The starting design is an antibody Fv, a pair of heavy-chain and light-chain variable domains, modelled against the copper chaperone CopZ from Lactobacillales. Every structure and every change in binding below comes from a computed prediction of the interface, with nothing measured.

Target: MKETFTVNRMTCKHCAARVEEGINTLEGIQKVKVNLKKNQATVKFDESTVDLETIKNKVKETGYEVEV

Starting design: VH: QVQLQQSGPRLVRPSQTLSLTCAISGDSVGSDMAGWSWIRQSPSRGLEWLGRTVYKGIWLNDYAVSVKSRITVNPDTSRNQFTLQLNSVTPEDTALYYCARHFNDDEGPTEALHYWGQGTLVTVSS VL: QSALTQPASVSGSPGQSITISCTGTSSDVGALKFVSWYQQHPDKAPKVLLYEASKRASGVSSRFSGSKSGNTASLTISGLQAEDQADYHCSSVIDGDSLVFGGGTKLTVL

In silico complex, binder last:
Amino acid sequence: MKETFTVNRMTCKHCAARVEEGINTLEGIQKVKVNLKKNQATVKFDESTVDLETIKNKVKETGYEVEV
Amino acid sequence: QVQLQQSGPRLVRPSQTLSLTCAISGDSVGSDMAGWSWIRQSPSRGLEWLGRTVYKGIWLNDYAVSVKSRITVNPDTSRNQFTLQLNSVTPEDTALYYCARHFNDDEGPTEALHYWGQGTLVTVSS
Amino acid sequence: QSALTQPASVSGSPGQSITISCTGTSSDVGALKFVSWYQQHPDKAPKVLLYEASKRASGVSSRFSGSKSGNTASLTISGLQAEDQADYHCSSVIDGDSLVFGGGTKLTVL
């Protein structure tokens, strides 16, 4: 499954890297791409192993805002 | 080319507020994703990053933990400058203060500080 | 105490290569992916040499190179020249987009 969602408060490439690293700690993640300029994260994942809510919560735990 | 010109007092009394200004030419303080930082340097602590303001749809500020309770960094788009305000200073705040602009590469803003002001030596003393 | 440790001084002769280390002392600095290196001559502001551990800033000589392994980032200066005598600082990004600097290294060219 592939989903794109908004991530706010990312101000530099380090912020984008932290979001990618945080999401990649989750089991079931196949690919993560963060677009710093567009405030977007795109995640390819196995929906039988992880859901989007878990992914979004991980981003919030990392310290960034996610649009619902 | 971006140029940063600093101004402000060189002597501040303990318990007062240190205020410094960094005037910008060759760029706008409100440029999208441009980061503007204050750094200080002293013999005892070396270089210390203090804080940053950046515009990304809204103004976003980040501050070093060591000064977070006392610091404000304010952009001023009408004067094209940004200021440092550090409250309740002590002699330990004596340092050479720099303003700086972060470097943006093709992928976006980086952590690197590319353009620096000339430095302002601030002494905190009775 | 800084979260990044550098040697206080290093020295080398003209034409030699030297390496300055920058080691993370706190889990907050992570794997040093976002290390920058600065050169500072006396009475001057720092000048960025490298960012993201190994990328050279515009106009910086290829004699300056960077690497990282584990919790240690390294700046290597090859073909040492007299004008390389300066202070060198590393910096990294920690949680919340804060920068931290190492204590600095004085390079003497003998």

Numbering runs sequentially along each chain and follows no antibody scheme. The heavy-chain CDR loops cover the target's R9 to C12 loop and reach its L36, K37 and N39. The light-chain loops meet the target helix carrying K13, H14 and A17. Target K13 lies between the chains, forming salt bridges with heavy-chain D105 and E107 and light-chain E52. Each design is made from, and compared with, the best so far, called the incumbent.

## Design 1: heavy-chain K56I

With heavy-chain K56I, the binder is predicted to bind less tightly. This CDR-H2 lysine hydrogen-bonds to target N39 and the backbone of target M10 and L36. The variant cannot be placed reliably, but an isoleucine side chain donates no hydrogen bonds, which may explain the loss. K56 stays.

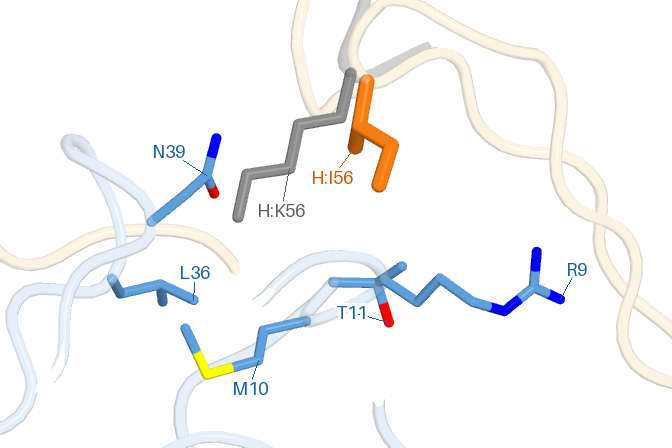
Heavy-chain K56I beside target R9, M10, T11, L36 and N39, with the old side chain gray, the new one orange and target residues blue. Only one of the repeated predictions is pictured each time, with dashes for its possible hydrogen bonds; the text counts only contacts that most of the models share.

## Design 2: heavy-chain P109M

Heavy-chain P109M is classed as enhancing predicted affinity and becomes the incumbent. In CDR-H3, both residues rest against target T11 and C12 and share a backbone hydrogen bond with target K13. These unchanged contacts do not explain the gain, though flexible methionine may fit the surface better.

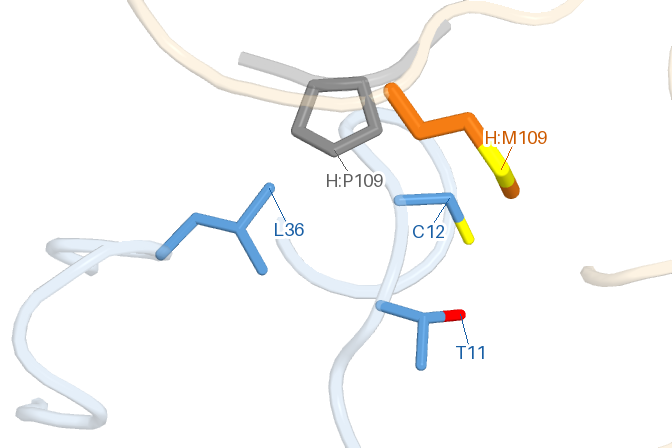
Heavy-chain P109M beside target T11, C12 and L36.

## Design 3: heavy-chain M109Y, light-chain V93T

If heavy-chain M109Y and light-chain V93T go in together, the incumbent is expected to remain by far the better binder. The methionine lies against target T11 and C12, and the CDR-L3 valine against target H14. The variant's placement is uncertain, so tyrosine's bulk, threonine's polarity or both could be responsible.

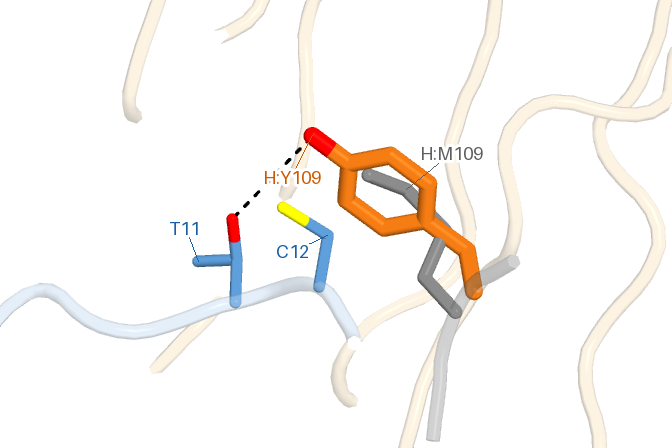
Heavy-chain M109Y beside target T11 and C12.

## Design 4: heavy-chain K56V, light-chain G96Q

The design with heavy-chain K56V and light-chain G96Q performs worse than the incumbent in prediction and is dropped. Valine touches target T11 but gives up the lysine's hydrogen bonds. Glutamine packs against target R18, which glycine only grazes, and makes a backbone hydrogen bond to target H14. Heavy-chain I58 also meets target R9. Design 1 suggests that losing the lysine outweighs these additions.

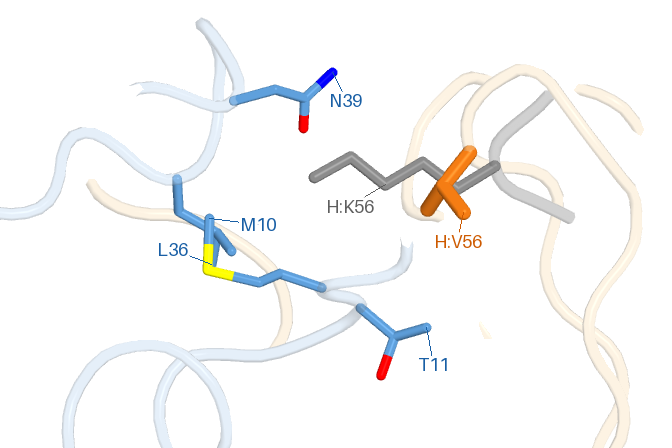
Heavy-chain K56V beside target M10, T11, L36 and N39.

## Design 5: heavy-chain D105G and E107R

The prediction labels heavy-chain D105G with E107R strongly affinity-reducing, and neither is kept. Both CDR-H3 acids form salt bridges with target K13. No dependable structure emerges for the variant, but removing negative charges and adding a positive one beside a lysine is probably unfavorable.

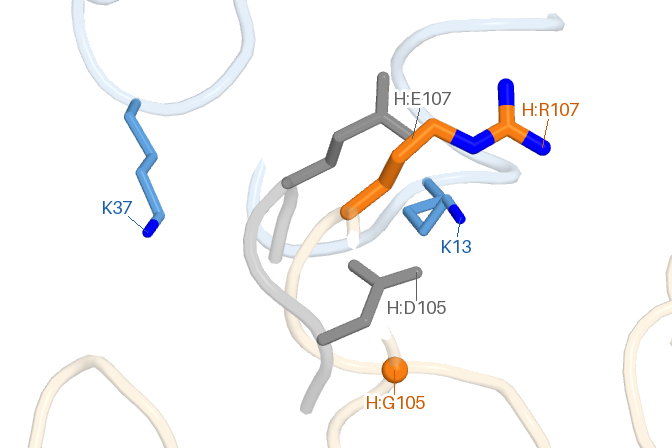
Heavy-chain D105G and E107R near target K13 and K37, with the variant overlaid on the earlier design's pose.

## Design 6: light-chain G30V and D95G

Together, light-chain G30V and D95G seem to help modelled binding, and both are carried forward. Neither original residue has a steady hold on the target. Now V30 in CDR-L1 sits against target A17, R18 and E21, while G95 in CDR-L3 brushes R18. Light-chain D28 also gains a salt bridge to that arginine. Wider coverage of the helix is a plausible reason, though neither substitution can be credited alone.

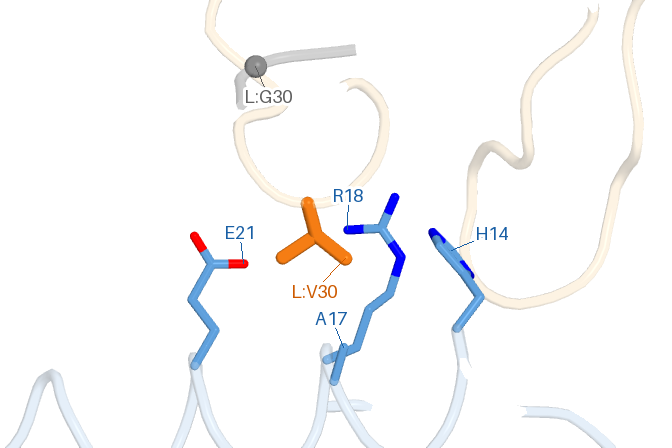
Light-chain G30V beside target H14, A17, R18 and E21, with the old binder overlaid on the new pose.

## Design 7: light-chain V93L

With light-chain V93L, the binder is predicted to hold the target less tightly, so valine stays. Leucine keeps the packing against target H14 and adds a backbone hydrogen bond to it. The contacts leave the decline unexplained; perhaps the longer side chain fits less comfortably.

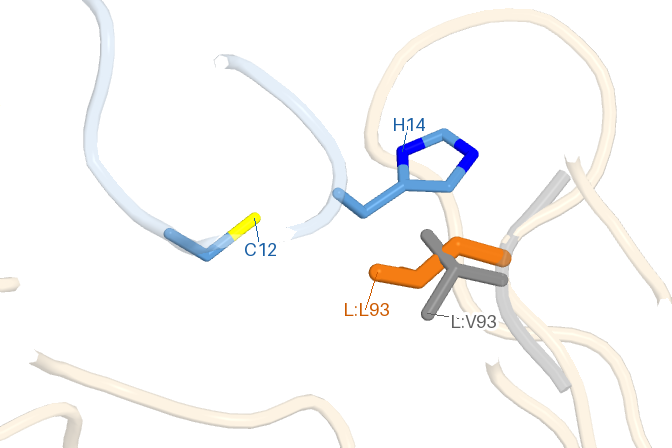
Light-chain V93L beside target C12 and H14.

## Design 8: heavy-chain D105K

Heavy-chain D105K is classed as greatly reducing predicted affinity and is rejected. The aspartate's salt bridge to target K13 disappears, and the new lysine finds no lasting contact. Heavy-chain E107 loses its packing against K13, heavy-chain M109 its backbone bond to K13, and heavy-chain M33 its contact with target K37. Charge repulsion probably unsettles the surrounding interface.

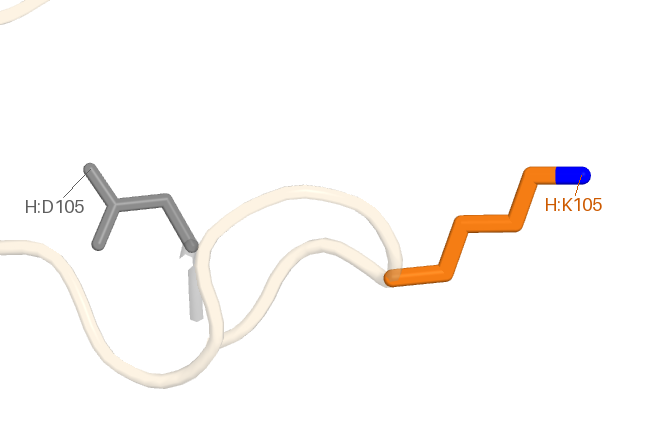
Heavy-chain D105K, with the old binder overlaid on the new pose and no target residue near enough to draw.

## Design 9: light-chain G96H

If light-chain G96H goes in, the design is expected to roughly match the incumbent, which stays. The incumbent's glycine makes a backbone hydrogen bond to target H14. Histidine instead lies against target G63 and Y64 and bonds to the G63 backbone, while light-chain G95 gains a backbone bond to target R18. The exchange appears to be about even.

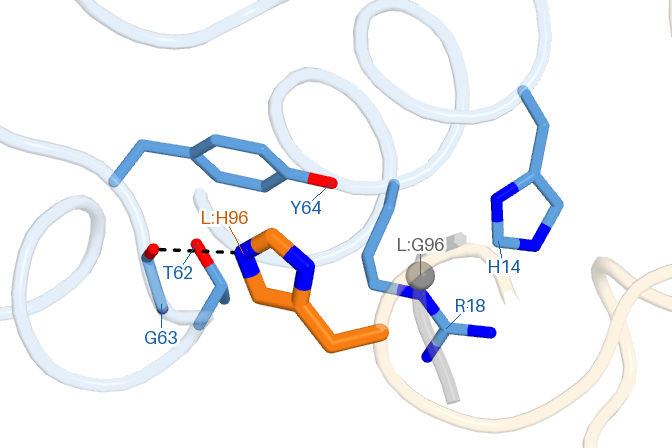
Light-chain G96H beside target H14, R18, T62, G63 and Y64.

## Design 10: light-chain F34N

The light-chain F34N design performs far worse than the incumbent in prediction and is dropped. The CDR-L1 phenylalanine spans target K13, H14 and A17, whereas asparagine only hydrogen-bonds to H14. Light-chain D28 loses its bridge to target R18, and light-chain V30 leaves target A17. New contacts, including a salt bridge from light-chain K33 to target E21, apparently cannot replace the ring's broad packing.

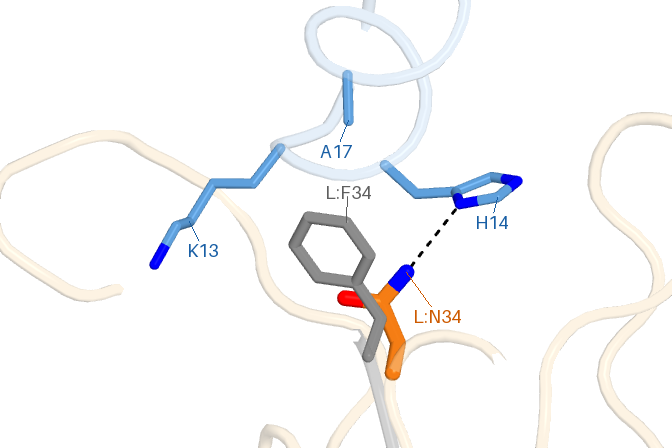
Light-chain F34N beside target K13, H14 and A17.

## Design 11: heavy-chain G108Y, light-chain V93Q

The prediction labels heavy-chain G108Y with light-chain V93Q affinity-reducing, and neither is kept. Tyrosine presses against target K13, L36 and K37, which glycine hardly reaches. Glutamine retains the packing on target H14 and adds backbone bonds to H14 and R18. Salt bridges appear elsewhere, but heavy-chain M33 leaves target L36 and K37, and heavy-chain D105 loses packing against K13. The larger side chains may displace useful contacts, though their separate effects are unknown.

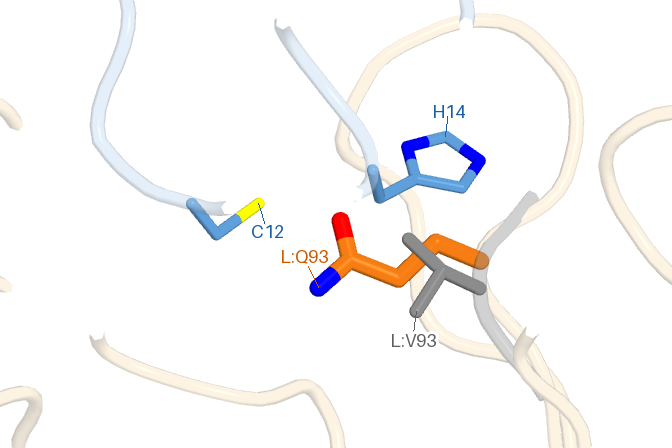
Light-chain V93Q beside target C12 and H14.

## Design 12: heavy-chain M109H

Heavy-chain M109H seems to hurt modelled binding, so methionine stays. Histidine preserves the local contacts and adds a hydrogen bond to the backbone of target T11. However, heavy-chain D105 and E107 lose packing against target K13, and heavy-chain M33 leaves target L36. Accommodating the ring may shift its neighbors.

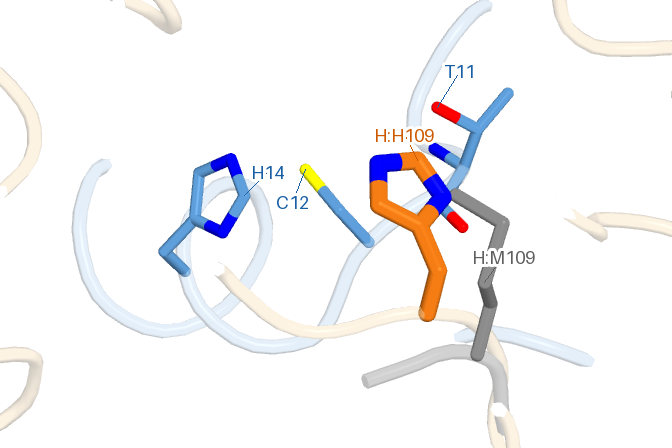
Heavy-chain M109H beside target T11, C12 and H14.

## Design 13: heavy-chain D32N and I58E

With heavy-chain D32N and I58E, the binder is predicted to bind about as tightly, and the incumbent stands. Position 32 has no stable target contact in either form, and position 58 only skims target R9. Glutamate could in principle pair with that arginine, but no salt bridge appears.

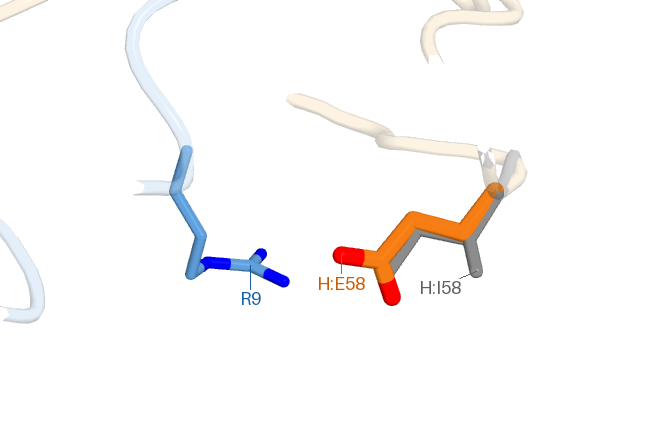
Heavy-chain I58E beside target R9.

## Design 14: heavy-chain K56P, light-chain G95Y

Heavy-chain K56P with light-chain G95Y is classed as greatly reducing predicted affinity and is rejected. Proline lacks the lysine's hydrogen bonds and only grazes target M10 and N39. Tyrosine turns glycine's faint contact with target R18 into packing and a hydrogen bond, while packing on target K37 and A17 is lost elsewhere. Design 1 makes the missing lysine a likely contributor, but tyrosine may share the blame.

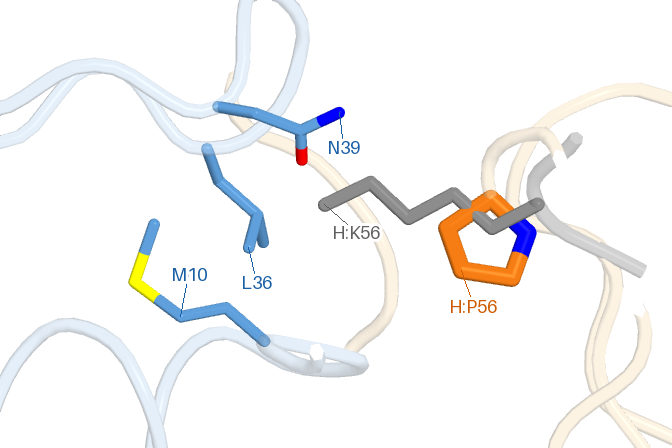
Heavy-chain K56P beside target M10, L36 and N39.

## Design 15: heavy-chain R52L

If heavy-chain R52L goes in, the design is expected to be about level with the incumbent, which stays. The CDR-H2 arginine scarcely reaches target T11, and leucine makes no steady contact, although heavy-chain K56 gains packing against target L36. The position seems peripheral.

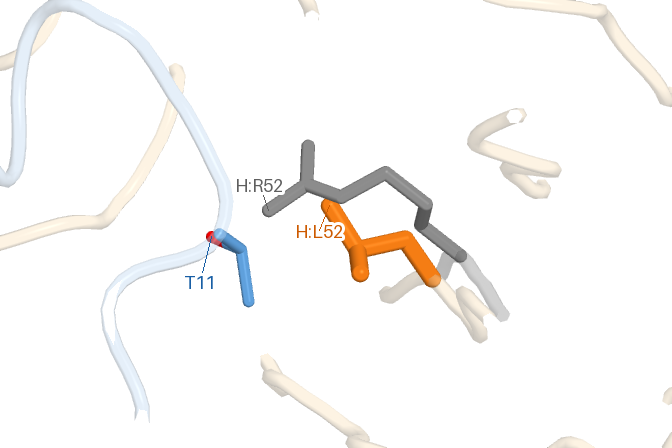
Heavy-chain R52L beside target T11.

## Design 16: light-chain F34Q

The light-chain F34Q design performs far worse than the incumbent in prediction and is dropped. Glutamine keeps contact with target H14 but not with K13 or A17. Light-chain D28 loses its bridge to target R18, and light-chain V30 leaves A17 and R18. As with asparagine, removing the ring seems to loosen CDR-L1 from the helix.

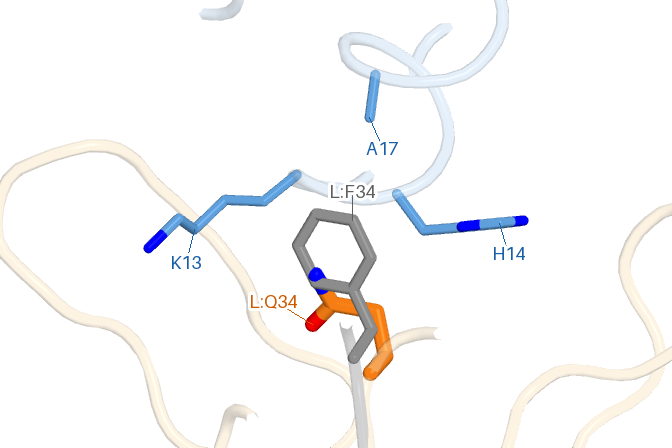
Light-chain F34Q beside target K13, H14 and A17.

## Design 17: heavy-chain L60F

The prediction labels heavy-chain L60F affinity-enhancing, and it becomes the incumbent. In CDR-H2, both residues lie against target R9 and T11. Heavy-chain M33 loses contact with target K37, and heavy-chain M109 with T11, so the contacts alone do not explain the gain. A flat aromatic face may suit the arginine better.

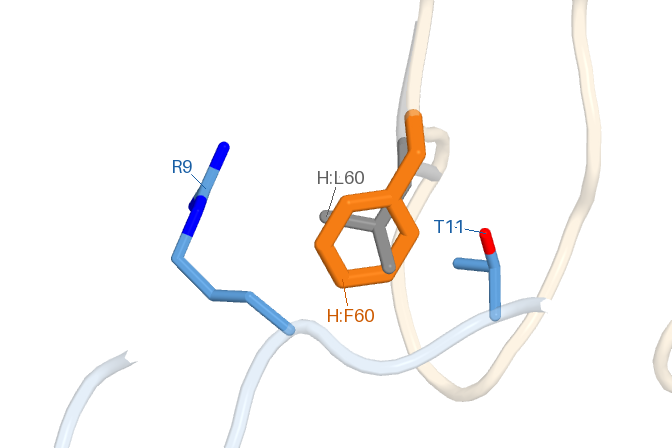
Heavy-chain L60F beside target R9 and T11.

## The resulting design and what CopZ wants

Design 17 is the best overall, carrying heavy-chain L60F and P109M and light-chain G30V and D95G. Its predicted binding is far better than that of the start, with moderate confidence in the modelled interface.

Final design: VH: QVQLQQSGPRLVRPSQTLSLTCAISGDSVGSDMAGWSWIRQSPSRGLEWLGRTVYKGIWFNDYAVSVKSRITVNPDTSRNQFTLQLNSVTPEDTALYYCARHFNDDEGMTEALHYWGQGTLVTVSS VL: QSALTQPASVSGSPGQSITISCTGTSSDVVALKFVSWYQQHPDKAPKVLLYEASKRASGVSSRFSGSKSGNTASLTISGLQAEDQADYHCSSVIGGDSLVFGGGTKLTVL

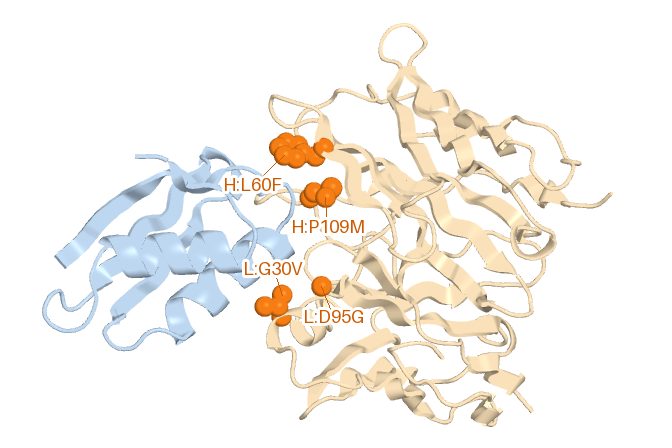
The whole final complex, with the target pale blue, the binder pale orange and the side chains that differ from the start as orange spheres.

The predictions favor acidic side chains around target K13, supplied by heavy-chain D105 and E107 and light-chain E52, with the most direct evidence for D105. Along the target helix they favor an aromatic ring at light-chain 34 and a compact valine at light-chain 93. Light-chain V30 and G95, tested only as a pair, extend the interface toward target R18 and E21.

Over the target's R9 to C12 loop, the predictions favor a long hydrogen-bond donor, lysine, at heavy-chain 56, an aromatic phenylalanine at heavy-chain 60 and a flexible, nonpolar methionine at heavy-chain 109. The substitutions tried at heavy-chain 32, 52 and 58 make little difference.

They disfavor added positive charge beside target K13, nonpolar replacements for heavy-chain K56, polar amides in place of light-chain F34, aromatic rings at heavy-chain 109 and longer side chains at light-chain 93. Extra contacts are no guarantee of better predicted binding, so each should be weighed against what it displaces.